The target was a DUF3081 domain-containing protein from Alteromonadaceae.

Target sequence: MKNDIDSKFILSVFDKIIQHGEKKGEEHFLMGIKVYTDFDGYTLFVEDAQVQLNFGFHNKYHFNYEKEEHCEKFIKKLKAIDDEY

Starting nanobody, numbered sequentially along the chain: EVQLVESGGGLVKPGGSLRLSCAASGFTDSILIMAWFRQAPGKEREFVSAIITRRYIPYADSVKGRFTISRDNAKNSLYLQMNSLRAEDTAVYYCAALIAVSGSIFDDGITVWGQGTLVTVSS

Computed backbone of the complex, before any changes:
């Protein structure tokens, strides 16, 4: 199982997307990944076109995707951002 | 375990200032994110601000420009500087911490809440 990534890694990548990504409204975009929070600030979102990862103060961590290959590609994008920046 | 204790609430006139503190104790290295929420009488608890990362510190629109969140890691404390207070800021203010459980994002997150500190803004 290669989907065992941790919260500190996710927050590190989140921060890099905020720092280096393009801001569009309340969202930030970098290397095919978008990050934002919901309206009331309880939930953080990290997503691409096919996969959404969310977590926060009231939610357990949740991956929403249809195919394992989509999740694998998503994780590779996060790792690529972490490596680049 | 992590415990959070808020302090600094009180009665203040409109236009005044208060500084809230939240002292964290226990396994504080497990804290990922710290935040302030508030609950006015008869309303649901609402987001005020959080230090998500050192670069991403969102504020509720109703408090932008008036409130400032900060964190002192050496003291394991979170602060909320509240300026230009208004009657609608009257609420119980809660400190919250999101806790890393096993390091896996597939596990349930654990949130710790303080008991709250009351802020009353009144003439």
């Amino acid at each position: 199982m290669k989907n065992d990534i941790d919260s500190k890694f996710i927050l590190s990548v989140f921060d890099k997307i905020i720092q280096h990504g393009e801001k569009k409204g309340e969202e930030h975009f970098l290397m095919g990944i978008k990050v934002y929070t919901d309206f009331d600030g309880y939930t953080l979102f990290v997503e691409d076109a096919q996969v959404q990862l969310n977590f926060g103060f009231h939610n357990k961590y949740h991956f929403n995707y249809e195919k394992e290959e989509h999740c694998e590609k998503f994780i590779k994008k996060l790792k690529a951002i972490d490596d680049e920046y | 375990e992590v415990q959070l204790v808020e302090s600094g609430g009180g009665l203040v006139k409109p236009g005044g200032s208060l500084r809230l503190s939240c002292a964290a104790s226990g396994f504080t290295d497990s804290i990922l994110i710290m935040a302030w929420f508030r609950q006015a009488p008869g309303k649901e608890r609402e987001f005020v601000s959080a230090i998500i990362t050192r670069r991403y510190i969102p504020y509720a629109d109703s408090v932008k420009g008036r409130f400032t969140i900060s964190r002192d890691n050496a003291k394991n404390s979170l602060y909320l500087q509240m300026n230009s207070l208004r009657a609608e800021d009257t609420a119980v203010y809660y400190c919250a911490a999101l806790i890393a459980v096993s390091g896996s994002i597939f596990d349930d997150g654990i949130t710790v809440w303080g008991q709250g500190t009351l802020v009353t803004v009144s003439s």

All structures were modeled, so every effect on binding is a prediction rather than a measurement.

The first step was Thr53Tyr in the binder's CDR2, where threonine lay against the target's helical Asp15 and hydrogen-bonded to it. The predicted effect was negative, and the starting design remained the reference, the best design so far. Tyrosine touched target Leu11, Ser12 and Asp15 without that hydrogen bond, and binder Ile33 lost contact with Leu11. The ring was probably too bulky to sit so near the helix.

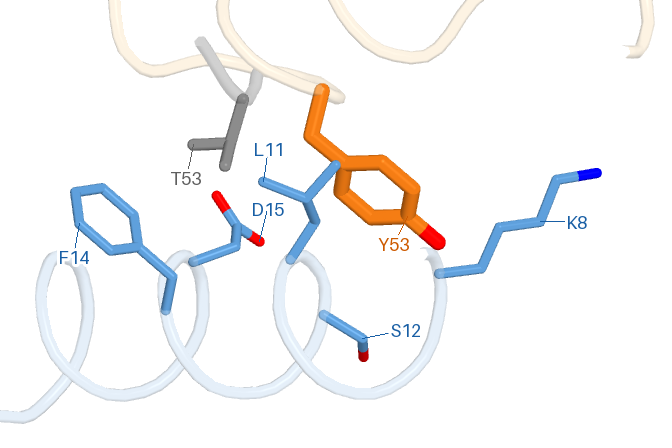
Thr53Tyr, with the old side chain in gray, the new one in orange and target residues, including Leu11, Ser12 and Asp15, in blue. Only one of the repeated predictions is pictured each time, with dashes for its possible hydrogen bonds; the text goes by what most predictions agree on, which may be fewer bonds.

Next came Ser104Arg + Phe106Tyr in CDR3. The serine had only grazed target Ile5, while the phenylalanine rested on target Phe63. Predicted binding was essentially unchanged, and the swaps were dropped. Arg104 hydrogen-bonded to the backbone of target Asn3, but Tyr106 found no lasting partner, and binder Ile105 lost its backbone bond to Ile5 and some packing. Gains and losses may have canceled.

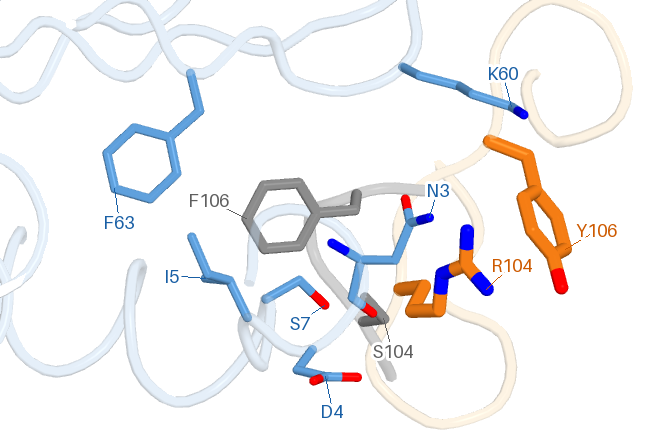
Ser104Arg + Phe106Tyr beside target Asn3, Ile5 and Phe63.

Thr53His again replaced the threonine bonded to target Asp15. This variant was expected to be a weaker binder and was set aside. The model could not place it reliably, leaving no contacts to interpret, though a ring may again have been too large.

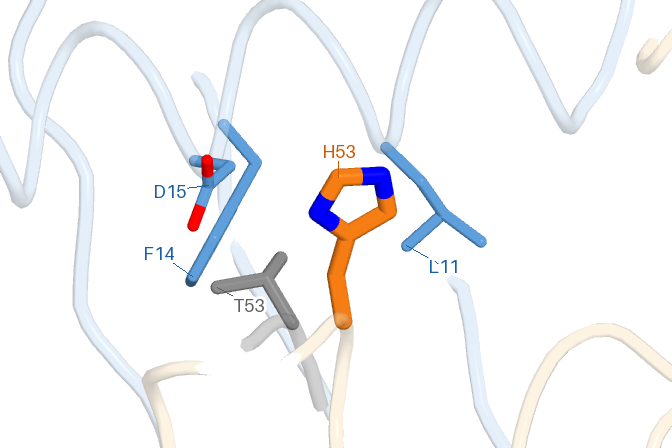
Thr53His near target Leu11, Phe14 and Asp15.

The following step combined Ile52Trp + Arg55Asn + Ser104Gly + Ile105Pro. In CDR2, Ile52 touched target Leu44, and Arg55 formed a salt bridge with target Asp15 and a hydrogen bond with Gln19. In CDR3, Ser104 skimmed target Ile5, while Ile105 bonded to that residue's backbone and nestled among target side chains including Ile10, Leu53 and Phe63.

The calculation favored this combination, which became the reference. Trp52 spread across target Thr37, Tyr42, Thr43, Leu44 and Phe57, and Asn55 hydrogen-bonded to Asp15 through both side chain and backbone. Gly104 made little contact, and Pro105 kept only its packing against Ile5. The broad indole plausibly made up for the lost CDR3 contacts, but no swap could be credited individually.

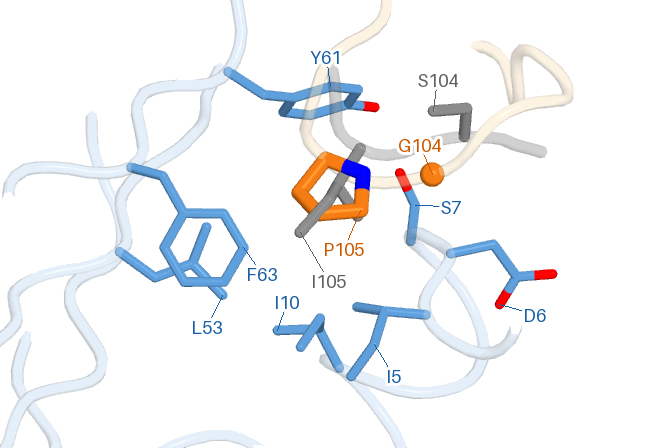
Ser104Gly + Ile105Pro with target Ile5, Asp6, Ile10, Leu53 and Phe63.

Ile33Phe enlarged a CDR1 residue that leaned on target Leu11 and Phe57. By the model, the variant was far less likely to bind, so the reference stood. Phe33 kept both partners and reached target Phe55, but binder Leu98 lost Phe55, and CDR2 lost contact with target Thr43 and Gln19. In this setting, the ring may have displaced its neighbors.

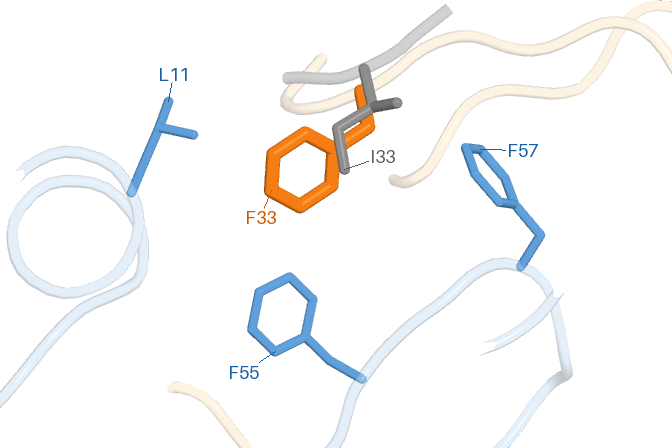
Ile33Phe among target Leu11, Phe55 and Phe57.

Trp52Ile + Thr53Leu + Asn55Arg + Tyr56Gly reworked CDR2. Trp52 covered the target patch around Leu44, Thr53 and Asn55 bonded to target Asp15, and Tyr56 lay against target Phe14 and Ile18 while hydrogen-bonding to Thr37. The predicted effect was strongly negative, and nothing was kept. No dependable binding geometry emerged. Removing both aromatic side chains along with the threonine hydroxyl probably stripped away much of the loop's packing and polar complementarity.

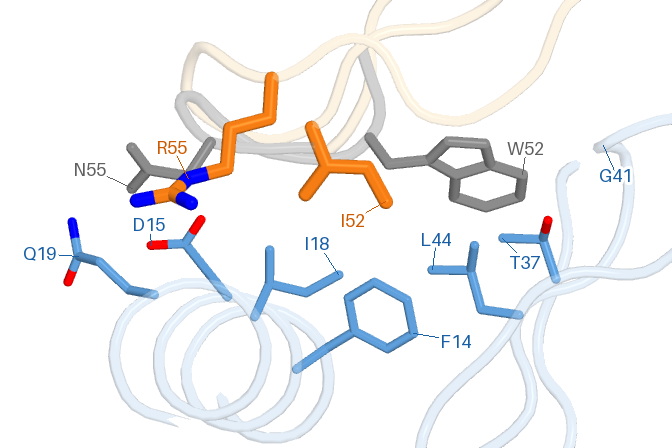
Trp52Ile + Asn55Arg near target Asp15, Gln19, Thr37 and Leu44.

In CDR3, Leu98Tyr replaced a leucine that contacted target Phe55, Gly56 and Phe57. The result was expected to be a stronger binder and took over as the reference. Tyr98 held on to Phe55 and Gly56 and traded Phe57 for target Ser7, which binder Leu32 now touched again. A longer ring with a polar tip seemed suited to spanning the gap between the target's strand and helix.

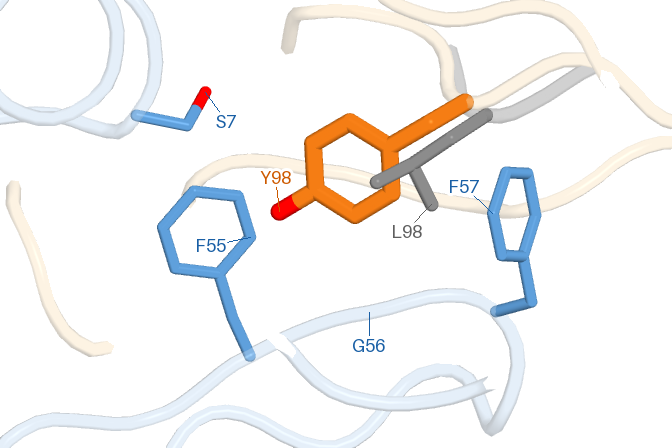
Leu98Tyr with target Ser7, Phe55, Gly56 and Phe57.

Thr53Ser removed just a methyl group from the residue hydrogen-bonded to target Asp15. The calculation disfavored it, and threonine stayed. Serine preserved both the bond and the contact, although binder Asn55 lost its backbone bond to Asp15. A hydroxyl alone was apparently not enough: threonine's branched shape may have steadied the loop while remaining small enough to fit.

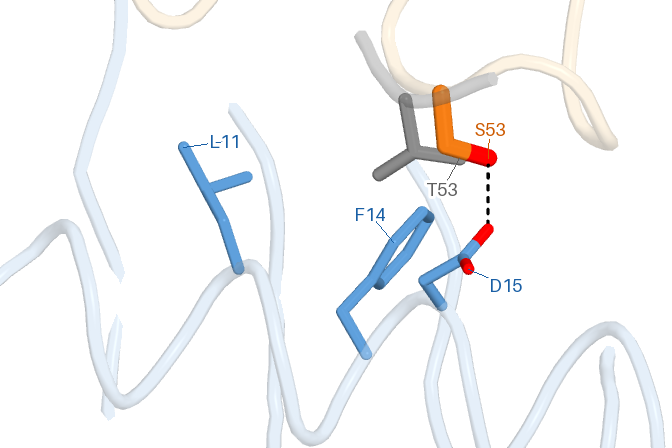
Thr53Ser beside target Leu11, Phe14 and Asp15.

Trp52Glu + Pro105Ala changed the tryptophan lying across target Tyr42, Leu44 and Phe57, and the proline touching target Asn3 and Ile5. A much weaker binder was predicted, and the pair was discarded. Glu52 put a negative charge near target Asp15, binder Asn55 lost its hold on that aspartate, and Ala105 scarcely reached Ile5. Charge repulsion and lost aromatic packing were likely causes, though neither swap was tested alone.

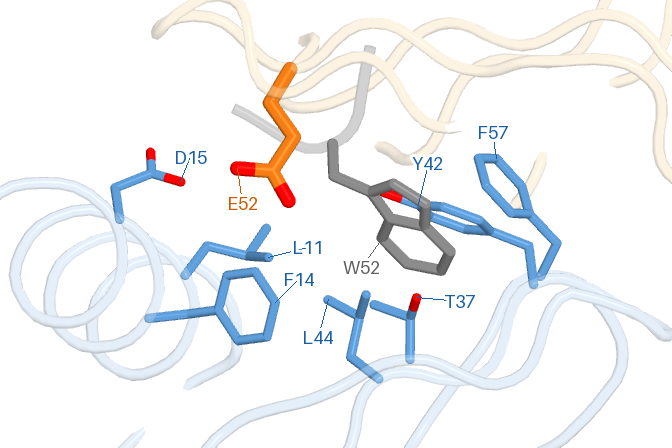
Trp52Glu amid target Asp15, Tyr42, Leu44 and Phe57.

Another step brought together Leu32Gly + Trp52Ile + Asn55Arg + Ile110Asn. Leu32 in CDR1 rested on target Ser7, Lys8 and Leu11, Trp52 covered the patch around target Leu44, and Asn55 bonded to target Asp15. Ile110 in CDR3 had no consistent partner.

This set was heavily disfavored by the calculation and left the reference unchanged. The binder shifted on the target, with Gly32 hardly touching Leu11 and Ile52 contacting only Leu44. Arg55 restored its salt bridge and Asn110 hydrogen-bonded to target Lys60, but these polar contacts apparently could not replace the lost hydrophobic surface.

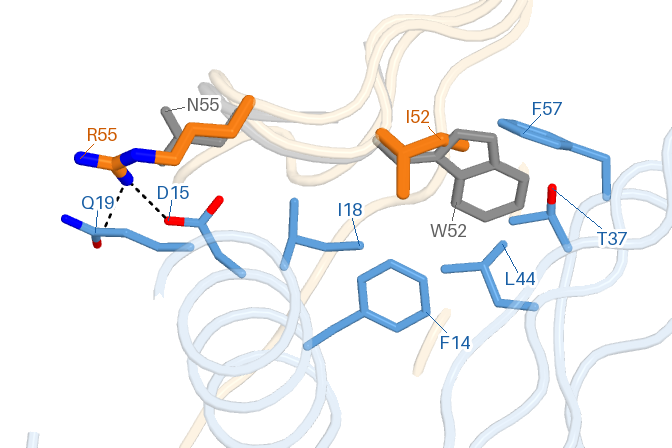
Trp52Ile + Asn55Arg with target Asp15, Gln19, Leu44 and Phe57.

Asn55Gln + Ala97Trp + Asp108Phe + Thr111Phe lengthened a partner of target Asp15 and added aromatics to CDR3. Ala97 had brushed target Phe57, Thr111 lay against it, and Asp108 touched target Asp6, Ser7 and Tyr61 while bonding to the Ser7 backbone. The model rated binding far less likely, and the swaps were abandoned. With no trustworthy placement of the binder, crowding and lost hydrogen bonds were only possible explanations.

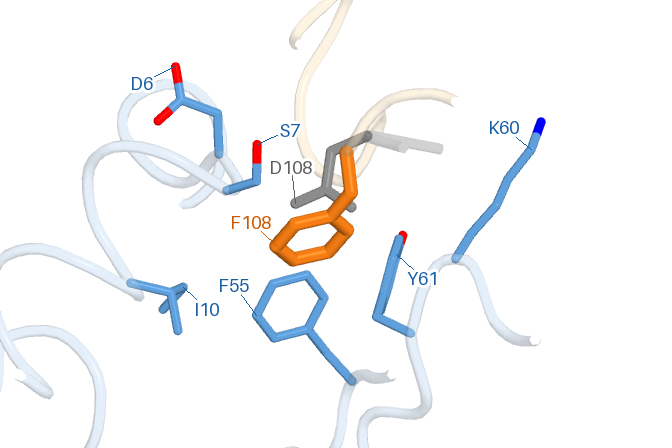
Asp108Phe near target Asp6, Ser7 and Tyr61.

Tyr98Phe took the hydroxyl off the ring contacting target Ser7, Phe55 and Gly56. Its predicted effect was negative, so tyrosine was retained. Phe98 lost Ser7 and settled on target Phe55, Gly56 and Phe57, just as leucine had. This suggested that tyrosine's advantage came from its polar tip reaching toward the helix, more than from aromaticity alone.

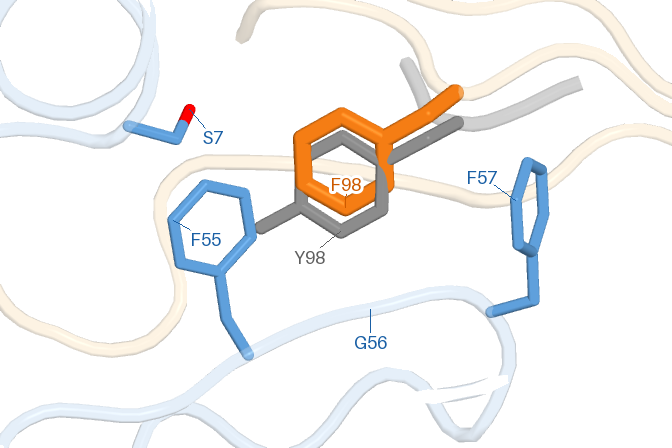
Tyr98Phe beside target Ser7, Phe55, Gly56 and Phe57.

Asp29Phe + Ile33Phe returned to CDR1, where Asp29 had no stable target contact and Ile33 still touched target Leu11 and Phe57. By the model, this variant was more likely to bind, and it became the reference. Phe33 contacted target Leu11, Phe55, Gly56 and Phe57, while Phe29 gained no regular partner. Binder Thr53 reached Leu11, and binder Thr111 bonded to the Gly56 backbone.

Ile33Phe had been strongly disfavored earlier, when position 98 held leucine. Tyr98 may have accommodated the ring better, or Phe29 may have reshaped CDR1 indirectly. The steps did not separate these possibilities.

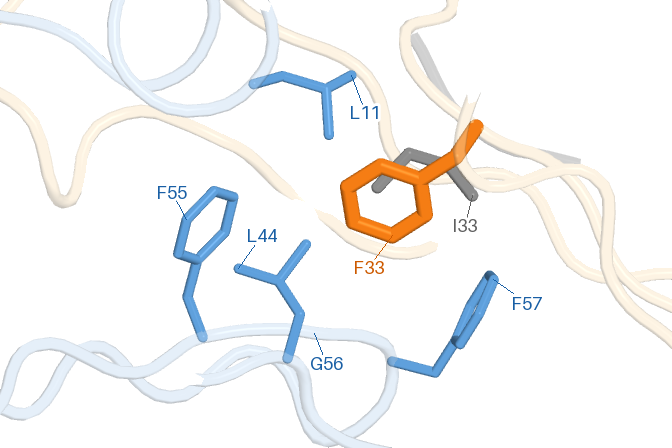
Ile33Phe with target Leu11, Phe55, Gly56 and Phe57.

Leu32Asp + Trp52Tyr + Phe106Tyr + Asp107Ser involved every CDR. Leu32 touched target Ser7 and Lys8, and Trp52 spanned the target surface from Thr37 to Phe57. Phe106 sat among target Ile5, Asp6, Leu53, Tyr61 and Phe63, with binder Asp107 also against Tyr61.

The combination was expected to bind more weakly and was not adopted. Asp32 gained a salt bridge to Lys8, Tyr52 bonded to the backbone of target Gly41, and Ser107 kept Tyr61. However, both new tyrosines packed less extensively than their predecessors, and binder Tyr98 lost target Ser7 and Phe55. Once more, new polar bonds seemed a poor trade for packing.

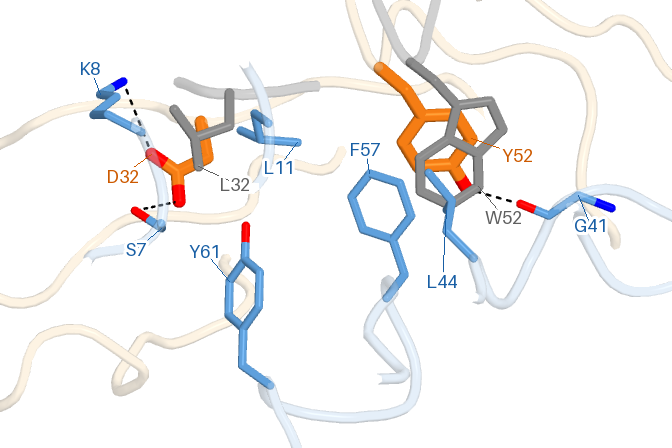
Leu32Asp + Trp52Tyr near target Ser7, Lys8, Gly41 and Leu44.

Asp107Leu put a hydrophobic side chain where the CDR3 aspartate touched target Tyr61. The predicted effect was about neutral, and the reference kept Asp107. Leucine added contacts with target Ser7, Leu53 and Phe55, binder Asn55 gained a backbone bond to target Asp15, and binder Thr53 lost target Leu11. The contacts did not explain why the extra packing brought no benefit.

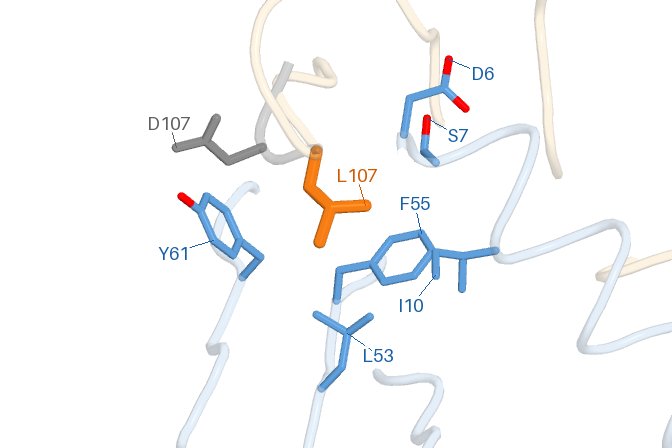
Asp107Leu among target Ser7, Leu53, Phe55 and Tyr61.

Phe33Ser + Thr53Arg + Tyr56Val + Phe106Thr replaced the threonine bonded to target Asp15 and the rings resting near target Phe55, Phe14 and Phe63, respectively. The calculation strongly disfavored the variant, and the reference held. No reliable bound arrangement was found. Shrinking the aromatics while forcing a long arginine into position 53 probably spoiled the fit in several places.

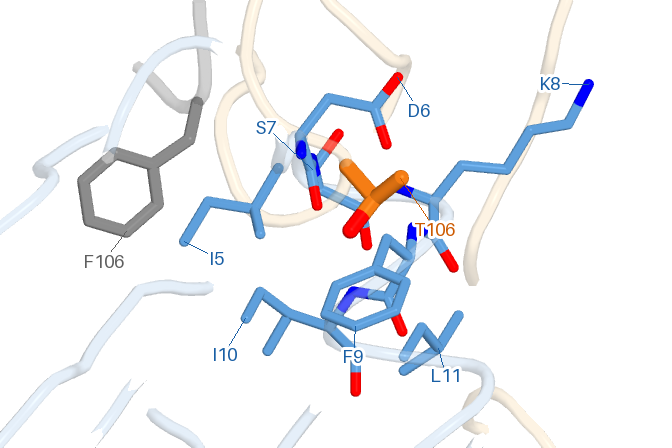
Phe106Thr, with the variant laid onto the reference's pose, near target Ile5, Asp6, Ser7 and Ile10.

The best design overall carried Asp29Phe + Ile33Phe + Ile52Trp + Arg55Asn + Leu98Tyr + Ser104Gly + Ile105Pro and was expected to be a much stronger binder than the starting nanobody.

Final sequence: EVQLVESGGGLVKPGGSLRLSCAASGFTFSILFMAWFRQAPGKEREFVSAIWTRNYIPYADSVKGRFTISRDNAKNSLYLQMNSLRAEDTAVYYCAAYIAVSGGPFDDGITVWGQGTLVTVSS

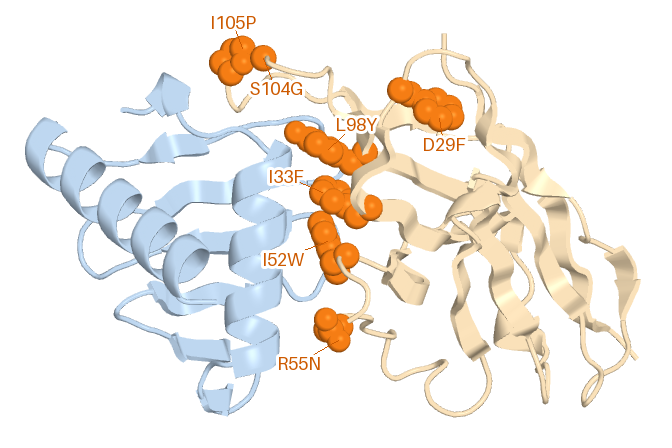
The whole final complex, with the target in pale blue, the binder in pale orange and side chains that differ from the start as orange spheres.

Taken together, the predictions favored broad aromatic coverage of this target's hydrophobic surface. The preferred binder placed Trp52 over target Tyr42, Leu44 and Phe57, Tyr56 against target Phe14 and Ile18, and Phe106 among target Ile5, Leu53, Tyr61 and Phe63, although the evidence for each came from combined swaps. Framework residues Phe37, Phe47 and Trp113, never varied, met the target loop from Asp40 to Tyr42. Binder Phe33 was favored against target Leu11 and Phe55 only in the company of Tyr98 and Phe29.

Single swaps gave the clearest preferences: small, branched threonine at binder position 53, hydrogen-bonding to target Asp15 alongside binder Asn55, and tyrosine at 98, reaching from target Phe55 to Ser7. The calculations argued against rings or serine at 53, a negative charge near target Asp15, and combinations that shrank the main hydrophobic side chains, even when they added a salt bridge or hydrogen bond.